# Editing a nanobody against an RNA polymerase alpha C-terminal domain-containing protein

The target was the DNA-directed RNA polymerase subunit alpha C-terminal domain-containing protein from Bradyrhizobium.

Target sequence: MSELEPTPELPDKTPTREIRLPTRIKNVLFAAGLKTVGEVRETSDEALLSFPDFGKASVAHLRETLGPGKKPA

Starting nanobody, numbered sequentially rather than by an antibody scheme: QVQLVESGGALVQPGGSLRLSCAASGRTFSIKSMRWYRQAPGKEREWVAYINSSDGDTLYEDSVKGRFTISRDDARNTVYLQMNSLKPEDTAVYYCAALARDSSGINPYWGQGTQVTVSS

Predicted structure:
């Protein structure tokens, strides 16, 4: 029980490796260099979809559990 | 914006070695990762190697593990792919890709590709 439940309320600084997510998703976040929840929220859907094995369902899962993607300021 | 330029592709004999370079230039806040992928004629693109910009952590696709090494030169925003013990199935166009933070968020950037041909 060392992993955090993914929620929209997690702080942006939360390390992605500490979050309970499916292994395939965590592997893509690692490959992408997205080390915090904040970075995942700032990453475009198109960027995530550019990885093999990461489709629309995986993007939807991230947005449903960590909150909607953010637009740039 | 970030531009990626690959170089180093060539014709090489089986068992040979080749070093690819991917130079990132342009205005960016930070590069989060860089990776190599390849696409052979008539096949889908496949991921080859990854390097994390902050930790230098690497990951390799199983078919190249032990033969290919990704590395980086942070001062030049350049990543390299050292390819040893090359095989005909390594023949492909090799593309560099990056995720980088820009003014609109973290977005993908792609190079134009460099051809590697392994043939007798």
């Amino acid at each position: 029980m060392s992993e955090l439940e993914p929620t929209p309320e997690l702080p942006d600084k939360t390390p992605t490796r500490e979050i309970r997510l499916p292994t395939r998703i965590k592997n893509v976040l690692f490959a992408a260099g997205l080390k915090t929840v904040g970075e995942v929220r700032e990453t475009s859907d198109e960027a995530l979809l550019s990885f093999p094995d990461f489709g629309k369902a995986s993007v939807a899962h991230l947005r449903e559990t960590l909150g909607p993607g953010k637009k740039p300021a | 914006q970030v531009q990626l330029v690959e170089s180093g592709g060539a014709l090489v004999q089986p068992g040979g070695s080749l070093r690819l370079s991917c130079a990132a230039s342009g205005r960016t806040f930070s590069i989060k990762s860089m990776r190599w992928y390849r696409q052979a004629p008539g096949k889908e693109r496949e991921w080859v190697a990854y390097i994390n910009s902050s930790d230098g952590d690497t990951l390799y696709e199983d078919s190249v593990k032990g033969r290919f090494t990704i590395s980086r030169d942070d001062a030049r925003n350049t990543v390299y792919l050292q390819m040893n013990s090359l095989k005909p199935e390594d023949t492909a166009v090799y593309y560099c890709a990056a995720l980088a933070r820009d003014s609109s968020g973290i977005n993908p950037y792609w190079g134009q590709g460099t051809q590697v041909t392994v043939s007798s």

All structures and binding effects described here were computed, and none was measured.

## Design 1: S33Y and S54D

In the starting binder, Ser33 of CDR1 lay against target Ala32 and hydrogen-bonded to its backbone, while Ser54 of CDR2 only grazed target Lys35. Relative to the start, S33Y with S54D made the nanobody a far poorer predicted binder.

No reliable pose emerged. Tyrosine may have been too bulky for a position so near the target backbone, but the two edits could not be separated. The starting sequence remained the incumbent.

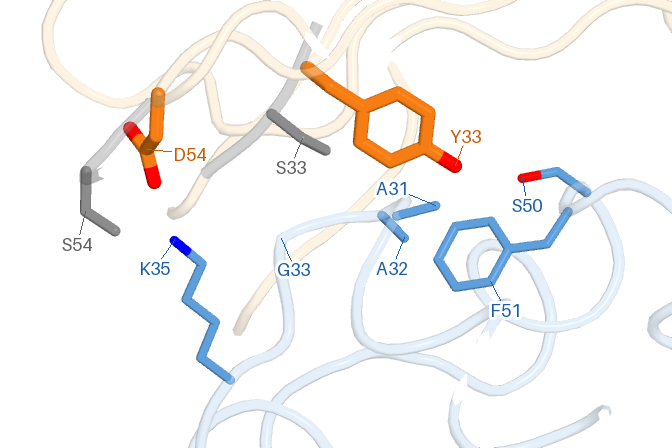
S33Y and S54D with target Ala32 and Lys35, showing old side chains in gray, new ones in orange and target residues in blue. Only one of the repeated predictions is pictured each time, with dashes for its possible hydrogen bonds; some don't hold up in repeat predictions, and the text doesn't count them.

## Design 2: I106L

The binder's Ile106, in CDR3, nestled among target Leu34, Glu39, Glu42 and Thr43, and its backbone hydrogen-bonded to those of target Glu42 and Ser44. With I106L, predicted binding moved steeply downward, and the edit was discarded.

The binder could no longer be placed with confidence. Leucine matches isoleucine in size but branches one carbon farther out, so shape probably mattered. Isoleucine's beta branch also favors the extended conformation suited to backbone pairing.

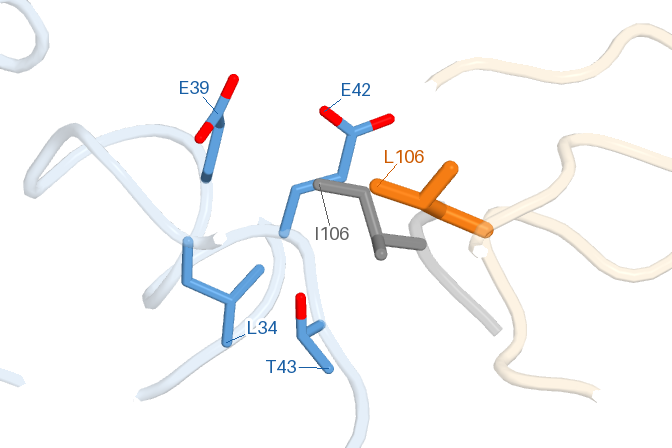
I106L with target Leu34, Glu39, Glu42 and Thr43.

## Design 3: L59W and I106T

L59W enlarged a CDR2 residue that had no lasting target contact, and I106T replaced the isoleucine seated against target Leu34 and Thr43. The pair was predicted to hurt binding severely and was dropped.

Again the complex had no dependable pose. Threonine keeps the beta branch but is smaller and polar, suggesting that branching alone was insufficient, although the tryptophan may also have contributed.

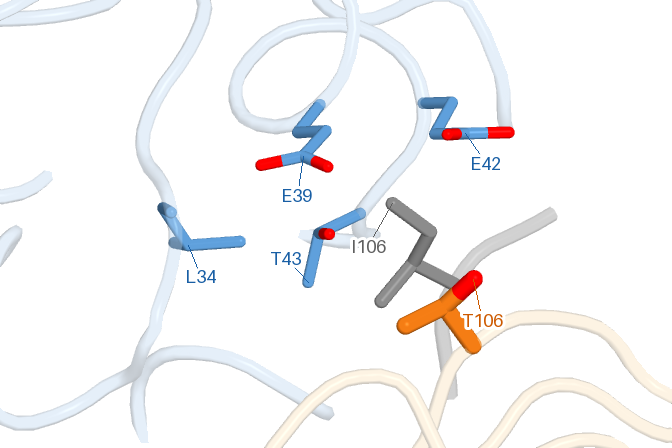
I106T with target Leu34, Glu39, Glu42 and Thr43.

## Design 4: D55E

The binder's Asp55, in CDR2, formed a salt bridge with target Lys35. The nanobody bearing D55E was predicted to hold the target better than the incumbent, and took its place.

Glu55 made the same salt bridge. Its extra methylene may have let the charges meet with less strain, since the gain came without a new partner.

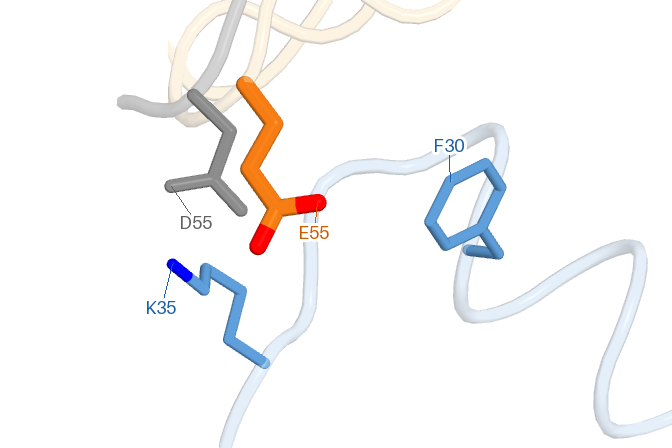
D55E with target Phe30 and Lys35.

## Design 5: Y50A and P108V

The binder's Tyr50, in CDR2, rested on target Ala31, and its Pro108, in CDR3, on target Glu46 and Ala47. Compared with the incumbent, Y50A with P108V gave a better predicted binder, and both edits were carried forward.

Ala50 hardly reached the target, and Val108 kept proline's partners. Elsewhere, the binder's framework Tyr37 gained packing and a hydrogen bond with target Ser50, and its Asn52 paired backbones with target Ala31. In exchange, binder Arg35 lost its bond to target Ser50, and binder Leu99 left target Ala47. Removing a bulky ring or freeing the CDR3 backbone may have let the surfaces settle together differently.

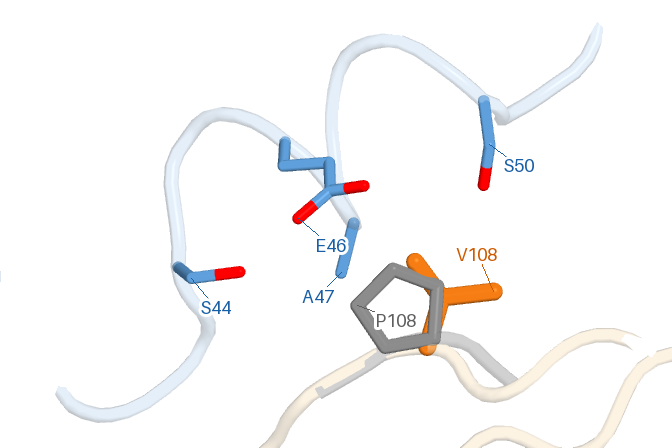
P108V with target Ser44, Glu46, Ala47 and Ser50.

## Design 6: A50Y and N52S

A50Y restored tyrosine where alanine had just brushed target Ala31. N52S shortened a CDR2 residue that lay against Ala31 and hydrogen-bonded to the target backbone there and at Phe30. Computed binding fell sharply, so the incumbent stayed.

Tyr50 now met target Pro52, while Ser52 lost both hydrogen bonds. Target Ser50 switched from binder Tyr37 back to Arg35. This partial reversal of design 5 suggested that a small residue at binder position 50 allowed better seating, though losing Asn52 could also explain the fall.

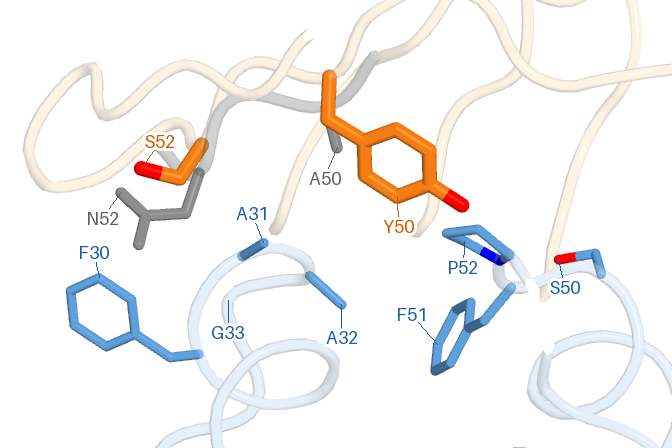
A50Y and N52S with target Phe30, Ala31, Ser50 and Pro52.

## Design 7: L59F and I106K

By now the binder's Leu59 touched target Val28 and Ala31, and its Ile106 still sat among target Leu34, Glu39, Glu42 and Thr43. L59F with I106K appeared to weaken modelled binding greatly and was not kept.

The nanobody adopted a different pose, with Phe59 against target Glu46, Leu49 and Ser50, and Lys106 without a stable partner. Nearby glutamates might seem to invite lysine, but this site probably needed compact nonpolar packing. The phenylalanine may also have encouraged the shift.

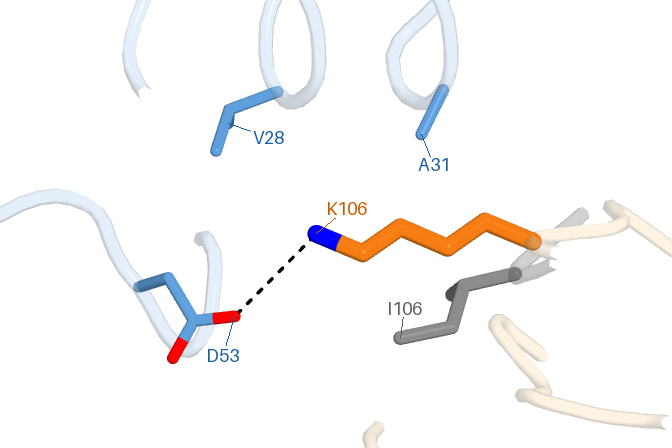
I106K with target Val28, Ala31 and Asp53, with the old binder overlaid on the new pose.

## Design 8: L99F and I106P

In CDR3, Leu99 covered target Ala32, Leu34 and Phe51, while Ile106 paired backbones with target Glu42 and Ser44. The binder carrying L99F and I106P was expected to bind far less well than the incumbent and was set aside.

No trustworthy pose was found. Proline lacks an amide hydrogen and probably disrupted the backbone pairing, while phenylalanine may have crowded the hydrophobic patch.

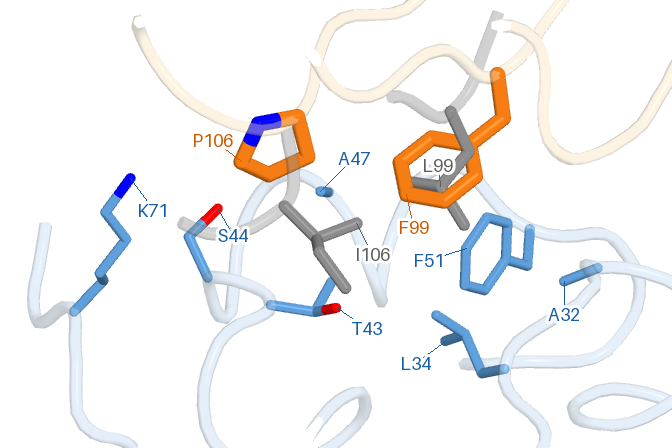
L99F and I106P with target Ala32, Leu34, Thr43, Ser44 and Phe51.

## Design 9: N52M and I106L

N52M replaced the asparagine bonded to the target backbone at Phe30 and Ala31, and I106L again altered the side chain beside target Leu34. Against the incumbent, this was a much poorer predicted binder, and neither edit was retained.

Met52 touched target Phe30, Gly33 and Lys35 but made neither of asparagine's hydrogen bonds. Leu106 kept its backbone bonds yet lost packing with target Leu34 and Glu42, supporting the shape argument from design 2. Binder Tyr37 also lost its hydrogen bond to target Ser50.

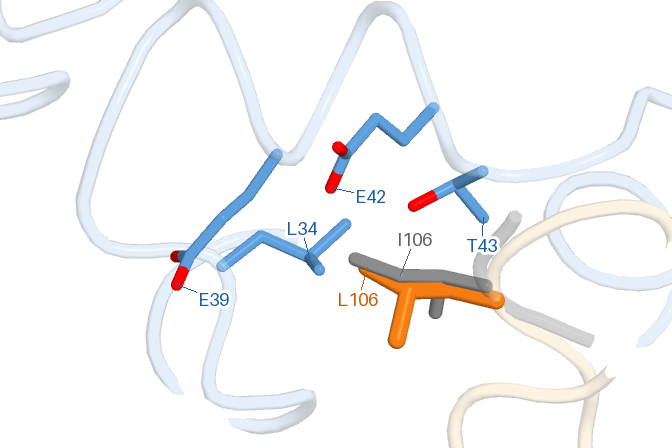
I106L with target Leu34, Glu39, Glu42 and Thr43.

## Design 10: N107M

The binder's Asn107, in CDR3, hydrogen-bonded to target Ser44. With N107M, predicted binding showed no clear movement, and the incumbent stood.

Met107 lay against the same serine without the bond. That bond was apparently dispensable, perhaps because packing compensated for it.

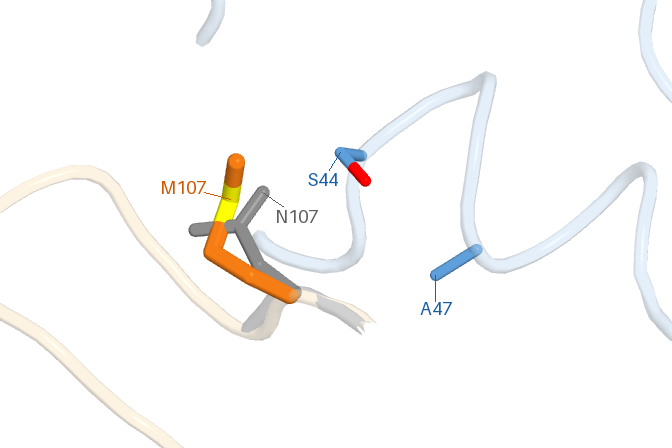
N107M with target Ser44 and Ala47.

## Design 11: R35K and L99V

Arg35 of CDR1 leaned on target Phe51, and Leu99 of CDR3 spanned target Ala32, Leu34 and Phe51. R35K with L99V was computed to hurt binding and was rejected.

Lys35 hydrogen-bonded to target Ser50 and its backbone, while binder Tyr37 lost its bond to that serine. Val99 reached only Phe51. The new polar contacts seemingly did not repay these losses, though neither edit was tested alone.

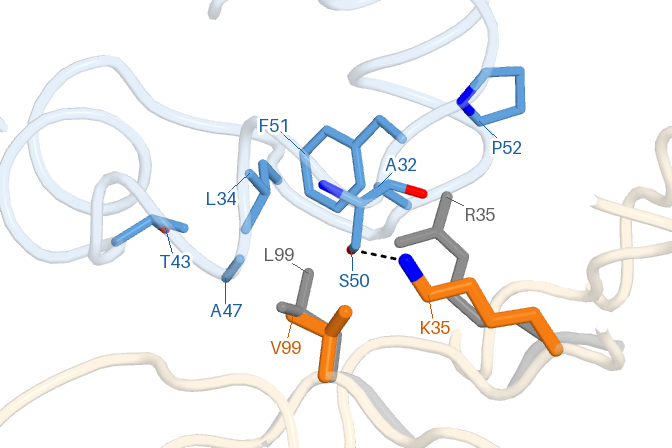
R35K and L99V with target Ala32, Leu34, Ser50 and Phe51.

## Design 12: K32N and I106N

Lys32 of CDR1 touched target Gly33 and formed a salt bridge with target Glu39, which also lined the site holding binder Ile106. With K32N and I106N, the nanobody was predicted to grip far more weakly than the incumbent, which stayed.

Asn32 lost the salt bridge and scarcely met the target. Asn106 kept the backbone pairing and added hydrogen bonds to target Thr43 and the Glu39 backbone, but no longer touched Leu34. Binder Tyr37 also came away from target Ser50. Burying an amide means stripping off its water, a cost the added bonds may not have covered.

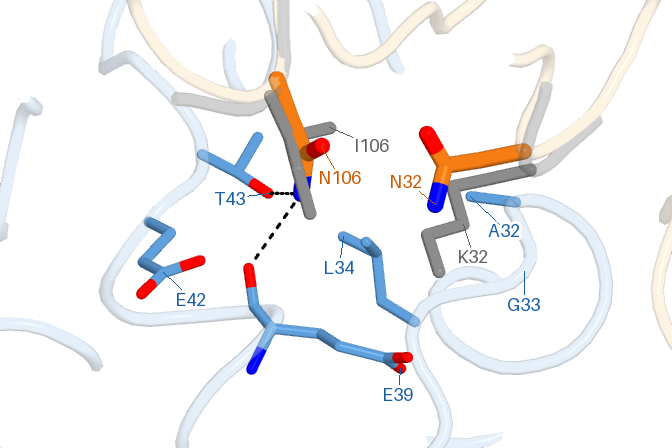
K32N and I106N with target Gly33, Leu34, Glu39 and Thr43.

## Design 13: D57A and N107Y

Asp57 of CDR2 lay against target Phe30, and Asn107 of CDR3 hydrogen-bonded to target Ser44. Relative to the incumbent, D57A with N107Y produced a better predicted binder, which became the new incumbent.

Ala57 stayed on Phe30, and binder Glu55 now joined it there. Tyr107 stretched across target Ser44 to Pro72, farther than methionine had reached. Removing a charge beside an aromatic ring, extending the CDR3 packing, or both could account for the gain.

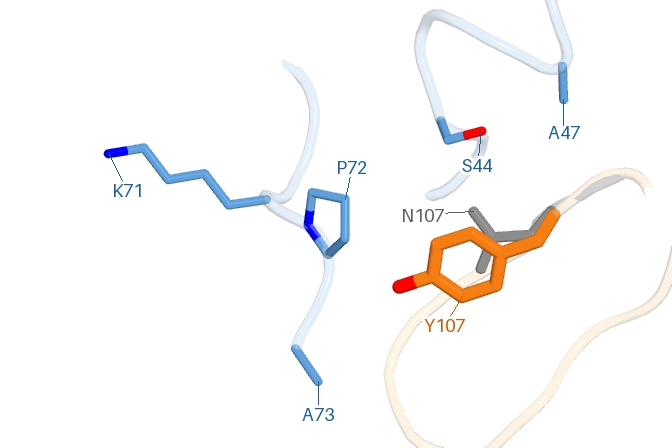
N107Y with target Ser44, Ala47 and Pro72.

## Design 14: L59K

The binder's Leu59 rested on Val28 and Ala31 of a target helix. L59K sent predicted binding downward, so leucine was kept.

Lys59 touched only Ala31, and binder Asn52 lost its backbone pairing with that residue. A flexible, charged side chain probably covered this nonpolar patch less well.

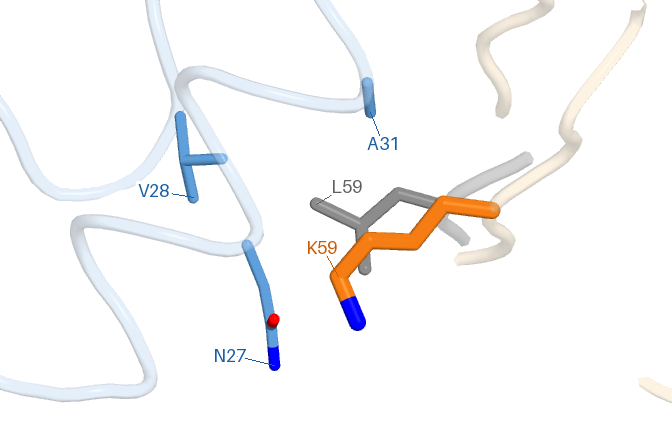
L59K with target Asn27, Val28 and Ala31.

## Design 15: S33Y and L59M

S33Y replaced the serine bonded to the backbone of target Ala32, and L59M replaced the leucine on target Val28 and Ala31. Together they were predicted to damage binding badly and were dropped.

Tyr33 touched Ala32 without the hydrogen bond, and Met59 lost Val28. Binder Tyr37 lost its bond to target Ser50, and binder Asn52 its pairing with Ala31. Such scattered losses suggested that tyrosine wedged the surfaces apart, though methionine may have shared the responsibility.

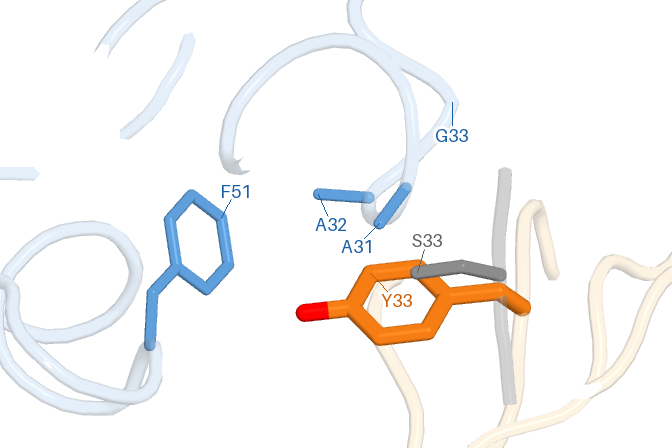
S33Y with target Ala31, Ala32, Gly33 and Phe51.

## Design 16: R101K and S104H

In CDR3, Arg101 formed a salt bridge with target Glu42, while Ser104 had no persistent partner. The binder bearing R101K and S104H was predicted to bind about as well as the incumbent and did not replace it.

Lys101 preserved the salt bridge, and His104 reached the target's terminal Ala73. Either positive residue seemed adequate, and a contact at a potentially mobile chain end may have added little.

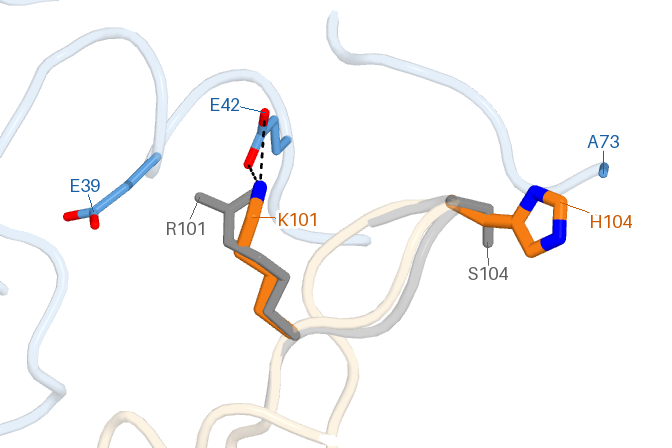
R101K and S104H with target Glu39, Glu42 and Ala73.

## The final design and what this target wants

The best was design 13, which carried Y50A, D55E, D57A, N107Y and P108V. It had a confidently modelled interface and was predicted to bind far better than the start.

Final sequence: QVQLVESGGALVQPGGSLRLSCAASGRTFSIKSMRWYRQAPGKEREWVAAINSSEGATLYEDSVKGRFTISRDDARNTVYLQMNSLKPEDTAVYYCAALARDSSGIYVYWGQGTQVTVSS

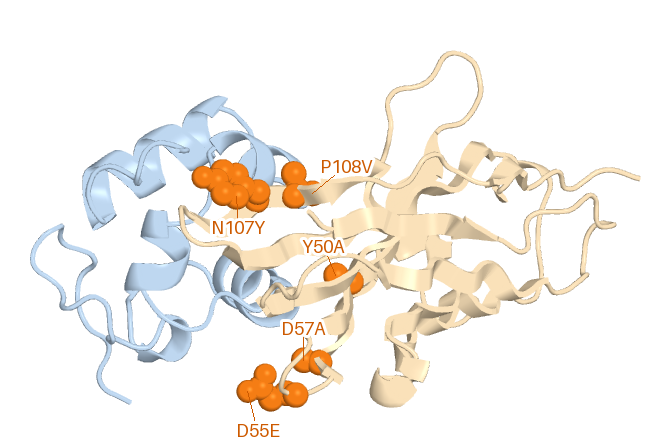
The final complex, with the target pale blue, the binder pale orange and side chains differing from the start as orange spheres.

The predictions most consistently favored isoleucine at binder position 106, packed against target Leu34 and its neighbors and pairing backbones with Glu42 and Ser44. Every design that replaced it fared far worse, although only leucine was tested alone. They also favored binder Leu59 on target Val28 and Ala31 and, judging from paired edits, binder Leu99 on target Ala32, Leu34 and Phe51.

Around this packing, the favored binder used small polar Ser33 and Asn52 to bond to the target backbone, and framework Tyr37 to engage target Ser50. Its charges complemented the target's, with Lys32 facing target Glu39, a positive residue at 101 facing target Glu42, and glutamate preferred over aspartate at 55, facing target Lys35. Binder Ala50 with Val108, and Ala57 with Tyr107, were supported only as pairs.

The predictions argued against lysine at binder position 59, and against designs that added bulk at 33, replaced Asn52, resized Leu99 or altered Ile106. Extra hydrogen bonds did not rescue designs that gave up well-fitted nonpolar packing.